Biochemist: An asparagine on a loop, beside helices rich in leucine and alanine, marks this site on a HEPN domain-containing protein from Synechococcales.

The target sequence is: MQGQGFHAQACYLAAQAAEKALKALVVATGVTPPHSHSLERLMELLDRQGLNVEPLRELRLKALTRMSSQTRYPQGDEAPADLFDAHDSEPALETATSVVGLATALLAG

The starting binder, a nanobody, is: QVQLQESGGGLVQPGGSLRLSCAASGSISSFNLLGWYRQPPGKQREWVATILSNGGTYYADSVKGRFAISRDNAKNTVYLQMNDLKPEDTAVYYCNAQVRRYESWGQGTQVTVSS

The predicted pose of the binder on its target:
């Protein structure tokens, strides 16, 4: 069903949006962003650059990073869509929206 | 250079409510993130709530649904409405203002929730 594929894609897109927002913030601090897909590691880098990232840490960024890895298609296996539903995608989208909002506010200053 | 001063703390019974205020010495509209943090006895300071310049609000899971952050730009004041208070909400509460790397903290106000 399209609904299962939709949830996996939504999780992947949410993780991508959050990653892009944090990388944009890293660039704004004058640092070349790493190729890491770990949002938690990007936040650690921002913390070392002197930004207060505690609101971002409370967010479930580790789970969102894990979903990004799981939504990539492994070698030859059943599509990740069978592993995801609305219980996965709704928190991921909420977290990504929060990360983008917080990162954008930090950039705008 | 902005100075922040919290007020409104006190002793309250479980299930009660308090409203904290944070008065700023200058315009709060110049800060992109305004927020509340707390330090429980013997623990590290933890994030509670943030309000963005665009009005967006974010809350720690432990307070979501019970606390509400708001701001009044004309009064240069940030508020934290705390409802359904629990003993674990006992802490010194700090106001914080941030734009880019600039950050200002208040001195804190004690909230004690005790039966």
């Amino acid at each position: 069903m399209q609904g299962q594929g939709f949830h996996a894609q939504a999780c992947y897109l949410a993780a991508q949006a959050a990653e892009k927002a944090l990388k944009a913030l890293v660039v704004a601090t004058g640092v070349t962003p790493p190729h890491s897909h770990s949002l938690e590691r990007l936040m650690e880098l921002l913390d070392r650059q002197g930004l207060n990232v505690e609101p971002l840490r409370e967010l479930r960024l580790k789970a969102l990073t894990r979903m990004s890895s799981q939504t990539r298609y492994p070698q030859g296996d059943e599509a990740p869509a069978d592993l995801f539903d609305a219980h996965d995608s709704e928190p991921a989208l909420e977290t990504a929206t929060s990360v983008v909002g917080l990162a954008t506010a930090l950039l705008a200053g | 250079q902005v100075q922040l001063q919290e007020s409104g703390g006190g002793l309250v019974q479980p299930g009660g409510s308090l409203r904290l205020s944070c008065a700023a010495s200058g315009s709060i509209s110049s800060f992109n993130l305004l927020g509340w943090y707390r330090q429980p006895p013997g623990k590290q300071r933890e994030w509670v709530a943030t309000i963005l310049s665009n009005g967006g609000t974010y809350y720690a899971d432990s307070v979501k649904g019970r606390f509400a952050i708001s701001r009044d730009n004309a009064k240069n004041t940030v508020y934290l409405q705390m409802n359904d208070l629990k003993p674990e909400d006992t802490a010194v509460y700090y106001c914080n203002a941030q734009v880019r790397r600039y950050e200002s903290w208040g001195q804190g106000t004690q909230v004690t929730v005790s039966s």

How do they meet?

Structural biologist: Every structure and binding effect here is computed, with nothing measured. Numbering runs sequentially along each chain, without an antibody scheme. That asparagine, target Asn52, hydrogen-bonds to binder Tyr37 in the framework and Glu103 in CDR3, while CDR1 and CDR2 lie against the target helix carrying Leu102, Ala105 and Leu106.

Biochemist: What happens on changing binder threonine 50 to leucine?

Structural biologist: Thr50, in CDR2, only grazes target Pro55 and Leu102. The mutant ranks far lower than the starting design, and no reliable bound arrangement emerges. There may be too little room for a larger side chain.

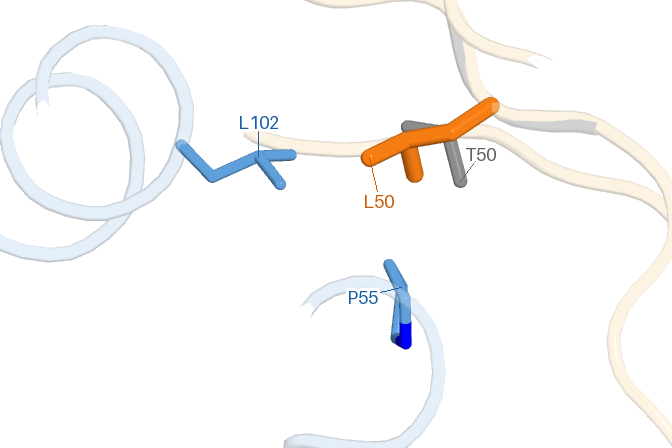
Threonine 50 to leucine, overlaid on the earlier pose, with the old side chain gray, the new one orange and target Pro55 and Leu102 blue. Here and below, any dashes link polar atoms that lie close in one sampled model; some don't hold up in repeat predictions, and the text doesn't count them.

Biochemist: And arginine 100 to asparagine, in CDR3?

Structural biologist: Arg100 rests against target Gly109 and hydrogen-bonds to its backbone. The mutation is predicted to be strongly deleterious. The binder cannot be placed with confidence, so I can only suggest that a short polar group lacks the reach or the nonpolar surface needed here.

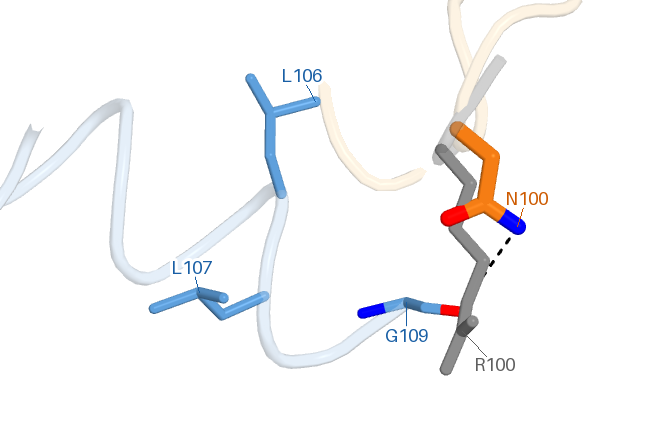
Arginine 100 to asparagine, with target Leu106, Leu107 and Gly109.

Biochemist: What about binder threonine 50 to methionine?

Structural biologist: Again the threonine has just a glancing contact with target Pro55 and Leu102. This mutant is predicted to bind much more weakly, and its pose is uncertain. Flexible methionine fares like branched leucine, which suggests that small size or the hydroxyl matters.

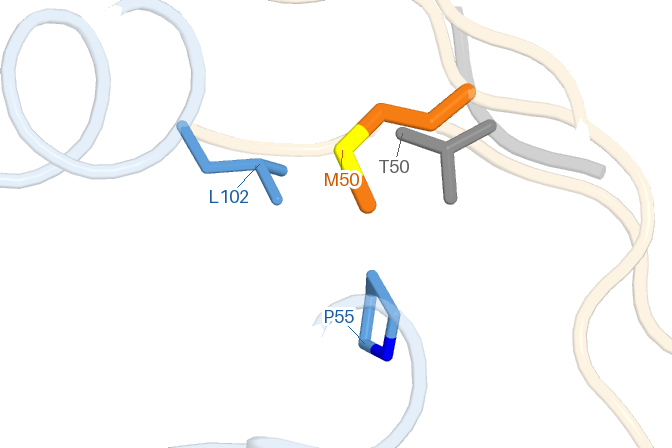
Threonine 50 to methionine, beside target Pro55 and Leu102.

Biochemist: How does binder glutamate 103 to glycine fare?

Structural biologist: Glu103 lies against target Asn52 and hydrogen-bonds to it. Glycine is predicted to impair binding severely, leaving no dependable pose. Losing that bond is a plausible cause, though glycine could also loosen the loop.

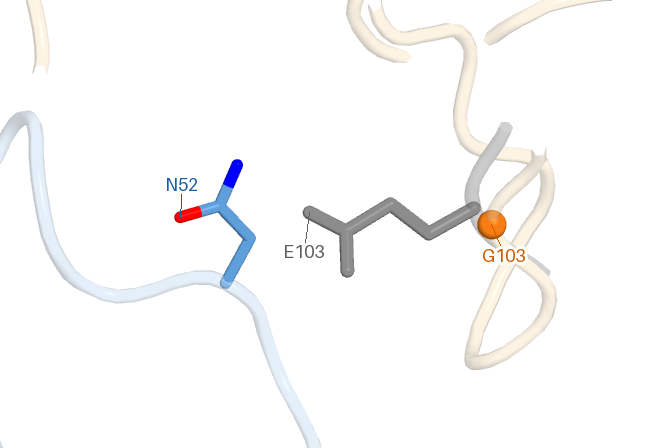
Glutamate 103 to glycine, with target Asn52.

Biochemist: Take two CDR3 mutations together, glutamine 98 to tyrosine and valine 99 to isoleucine.

Structural biologist: Gln98 contacts target Asn52 and Leu106, and Val99 brushes target Gly109. The pair makes a far poorer predicted binder, with no trustworthy placement. Added bulk may crowd the interface, but I cannot assign the effect to either mutation.

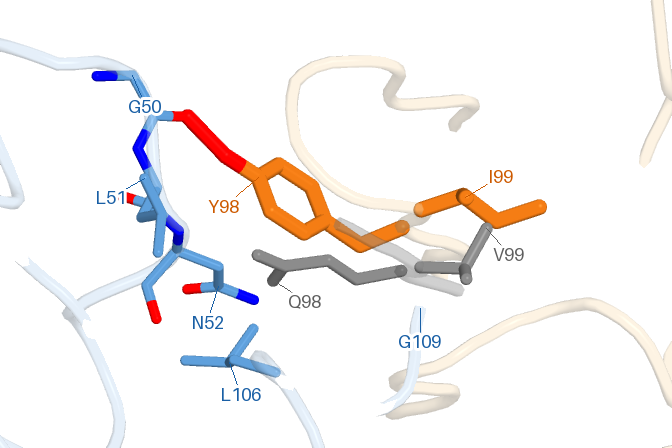
Glutamine 98 to tyrosine and valine 99 to isoleucine, near target Asn52, Leu106 and Gly109.

Biochemist: What of asparagine 32 to serine in CDR1, with glycine 56 to serine in CDR2?

Structural biologist: Asn32 sits against target Ala105 and hydrogen-bonds to its backbone, while Gly56 has no lasting target contact. This mutant ranks higher and becomes the best design so far, so both serines carry forward. Ser32 keeps both interactions, and Ser56 still makes no steady contact. The contacts neither explain the gain nor show which serine supplies it.

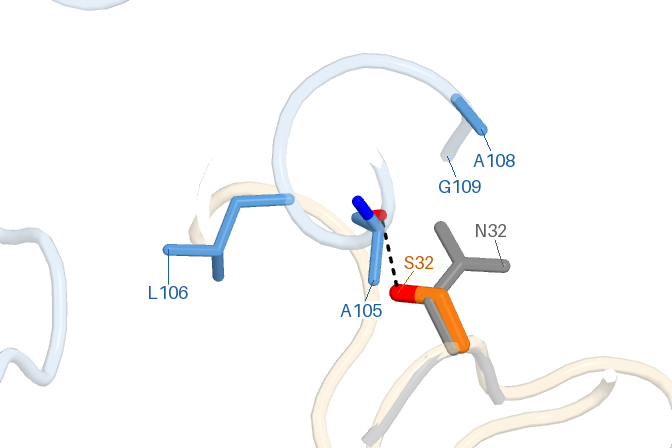
Asparagine 32 to serine, with target Ala105 and Leu106.

Biochemist: On that background, what about asparagine 96 to glutamine with glutamine 98 to lysine?

Structural biologist: Both are in CDR3, where Asn96 skims target Asn52 and Gln98 leans on target Leu106. Together the mutations are predicted to be highly deleterious, and the binding geometry is unresolved. A charge beside leucine could be costly, but so could lengthening binder residue 96.

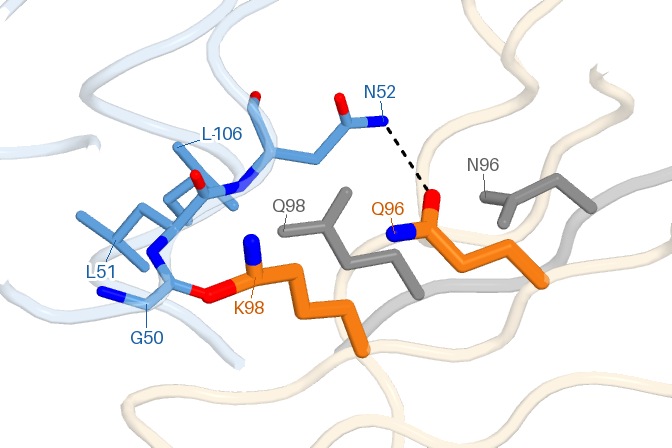
Asparagine 96 to glutamine and glutamine 98 to lysine, near target Asn52 and Leu106.

Biochemist: And binder glutamine 98 to isoleucine alone?

Structural biologist: That replaces the side chain lying on target Leu106. The mutant ranks far below the best design so far and has no convincing pose. Despite the hydrophobic neighbour, the position seems to prefer glutamine's slender stem or its amide.

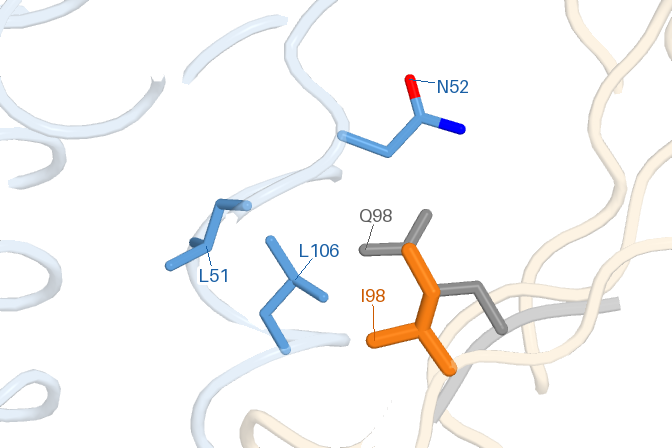
Glutamine 98 to isoleucine, with target Leu51, Asn52 and Leu106.

Biochemist: What does binder valine 99 to threonine do?

Structural biologist: Val99 at this stage rests on target Gly109. The mutant is predicted to bind more tightly and becomes the best design so far. Thr99 only brushes target Leu51 and Leu106, but other contacts shift. Binder Gln98 gains a hydrogen bond to the backbone of target Asn52, binder Ser32 meets target Leu106, and binder Leu33 trades target Ala105 for Leu102. Binder Arg100 stops packing against target Gly109, and binder Arg101 loses its bond to the backbone of target Thr29. The benefit may come from this resettling of the interface.

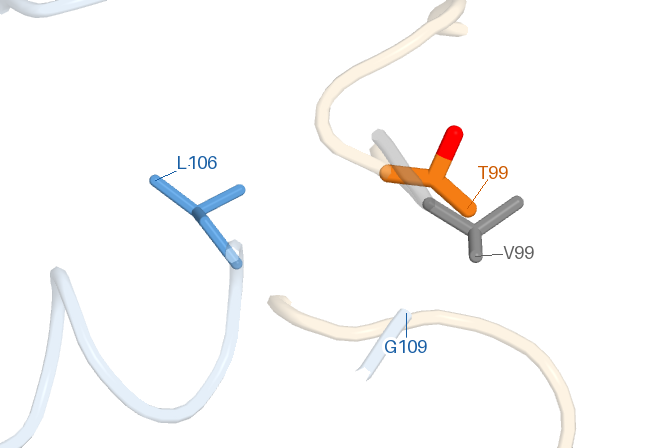
Valine 99 to threonine, near target Leu106 and Gly109.

Biochemist: And taking that threonine 99 to serine?

Structural biologist: Thr99 lightly touches target Leu51 and Leu106. The mutation is predicted to be neutral, so threonine stays. Serine makes the same faint contacts, suggesting that threonine's methyl group adds little.

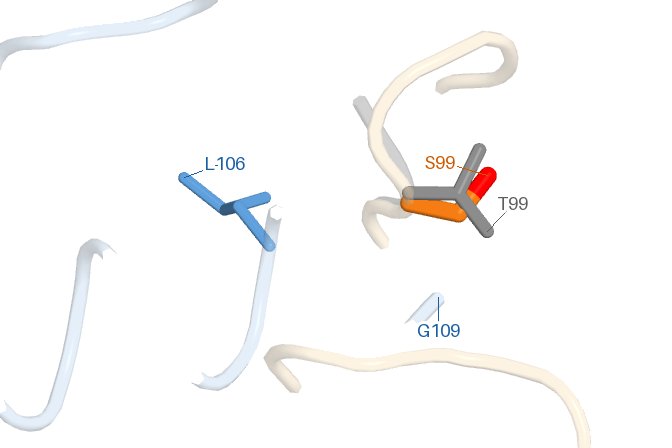
Threonine 99 to serine, near target Leu106 and Gly109.

Biochemist: How about binder arginine 100 to leucine?

Structural biologist: Arg100 now lies against target Leu25 and Ala28 and hydrogen-bonds to the target backbone at Leu106, Leu107 and Gly109. Leucine is predicted to improve binding, and it joins the best design so far. It gives up those bonds and nestles against target Ala28 and Leu51. A nonpolar side chain probably suits this patch, avoiding the cost of stripping water from a charge.

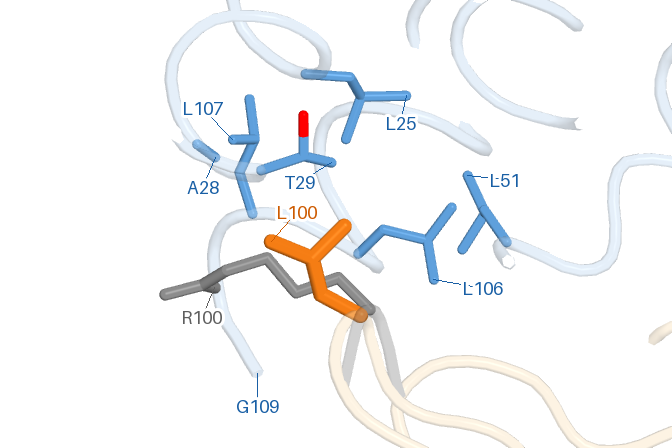
Arginine 100 to leucine, among target Leu25, Ala28, Leu51, Leu106 and Gly109.

Biochemist: What follows from changing that leucine 100 to valine?

Structural biologist: Leu100 contacts target Ala28 and Leu51. The valine mutant is a poorer predicted binder. It only grazes target Leu25, Thr29, Leu51 and Leu106, so it appears too short to fill the space.

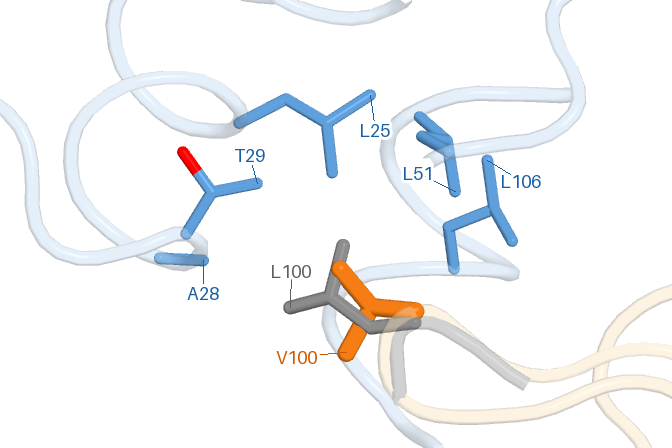
Leucine 100 to valine, among target Leu25, Ala28, Thr29, Leu51 and Leu106.

Biochemist: Consider arginine 101 to tryptophan with glutamate 103 to histidine, both in CDR3.

Structural biologist: Arg101 hydrogen-bonds to the backbone of target Ala28, and Glu103 to target Asn52. This mutant ranks far lower. Trp101 rests on target Thr29 and His103 on target Asn52, without either bond. Binder Lys64 gains a salt bridge to target Glu94, and binder Asn96 a hydrogen bond to target Asn52. These apparently fail to make up for the lost bonds, though the two mutations' effects cannot be separated.

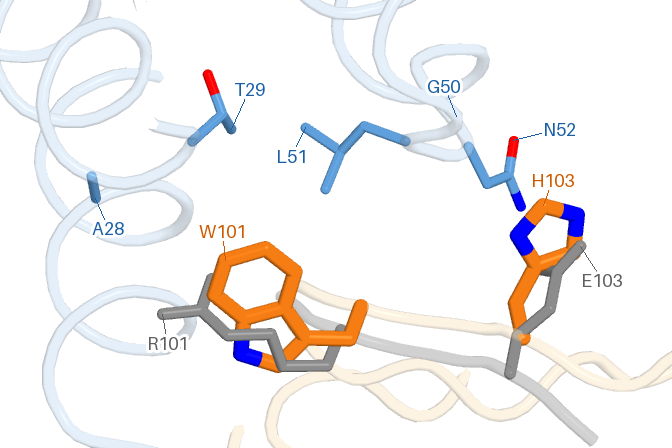
Arginine 101 to tryptophan and glutamate 103 to histidine, with target Ala28, Thr29 and Asn52.

Biochemist: Over in CDR2, what about tyrosine 58 to arginine?

Structural biologist: Tyr58 covers target Ser98 and Leu102. The mutant ranks about the same, and tyrosine is retained. Arg58 hydrogen-bonds to the backbone of target Pro55 and touches target Leu59, while binder Leu52 picks up target Gly101 and Leu102. One set of contacts seems to compensate for the other.

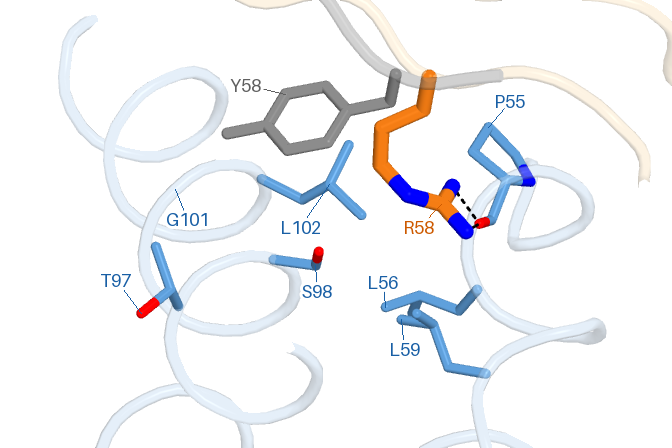
Tyrosine 58 to arginine, with target Pro55, Leu59, Ser98 and Leu102.

Biochemist: And binder serine 32 to alanine?

Structural biologist: Ser32 hydrogen-bonds to the backbone of target Ala105 and contacts target Leu106. Alanine is predicted to impair binding. It touches both residues but loses the bond, which points to a useful role for the hydroxyl.

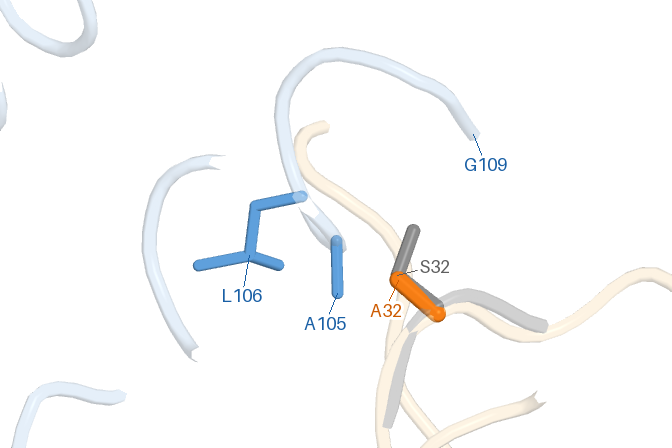
Serine 32 to alanine, beside target Ala105, Leu106 and Gly109.

Biochemist: What about binder serine 30 to arginine together with glutamate 103 to glutamine?

Structural biologist: Ser30, in CDR1, has no persistent target contact, whereas Glu103 hydrogen-bonds to target Asn52. The mutant is predicted to bind far more weakly. Arg30 finds no steady partner, and Gln103 merely skims target Gly50 and Asn52. The lost bond is my suspect, in keeping with the glycine mutant, but Arg30 may contribute.

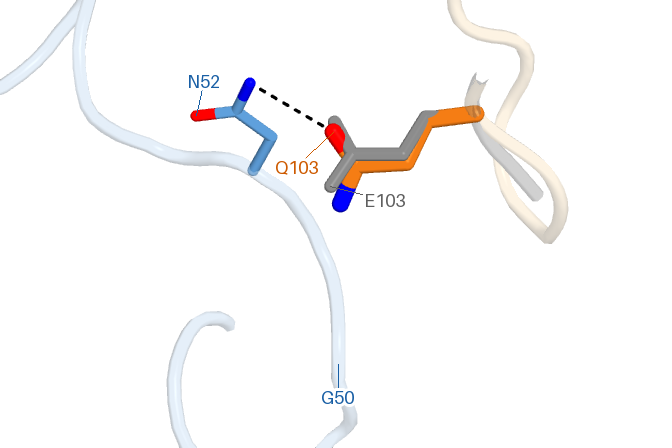
Glutamate 103 to glutamine, with target Gly50 and Asn52.

Biochemist: How does binder leucine 100 to phenylalanine compare?

Structural biologist: Leu100 sits against target Ala28 and Leu51. The mutation is predicted to be deleterious. The ring reaches target Leu25, Ala28, Thr29 and Leu106 but no longer packs against Leu51, so fit may matter more than surface covered.

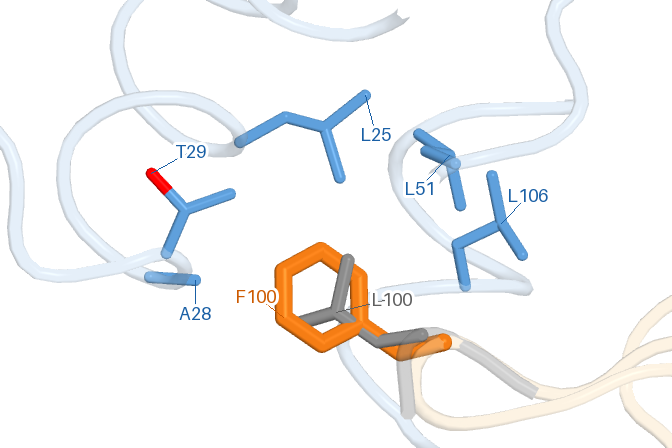
Leucine 100 to phenylalanine, among target Leu25, Ala28, Thr29, Leu51 and Leu106.

Biochemist: Which design comes out best overall?

Structural biologist: The one combining asparagine 32 to serine, glycine 56 to serine, valine 99 to threonine and arginine 100 to leucine. It ranks far higher than the start, with moderate confidence in its predicted interface.

Its sequence is: QVQLQESGGGLVQPGGSLRLSCAASGSISSFSLLGWYRQPPGKQREWVATILSNGSTYYADSVKGRFAISRDNAKNTVYLQMNDLKPEDTAVYYCNAQTLRYESWGQGTQVTVSS

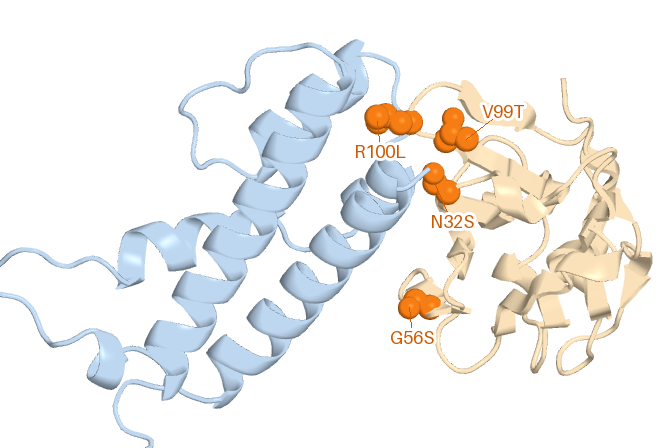
The whole final complex, with the target pale blue, the binder pale orange and side chains that differ from the start as orange spheres.

Biochemist: So what does this target want from a binder?

Structural biologist: The predictions favor hydrogen-bonding partners around target Asn52, supplied by binder Tyr37, Gln98 and Glu103. They also favor a medium-sized aliphatic residue at binder position 100, against target Ala28 and Leu51, and small hydroxyl-bearing residues at binder positions 32 and 99, the former bonding to the backbone of target Ala105. Binder Leu33, Trp47, Leu52 and Tyr58 pack along the helices, with arginine tolerated at 58, and binder Arg101 bonds to the backbone of target Ala28.

On the binder, the predictions argue against large hydrophobic replacements for Thr50, against replacing Gln98, against giving up the hydrogen bonds at 32 and 103, and against asparagine, valine or phenylalanine at 100.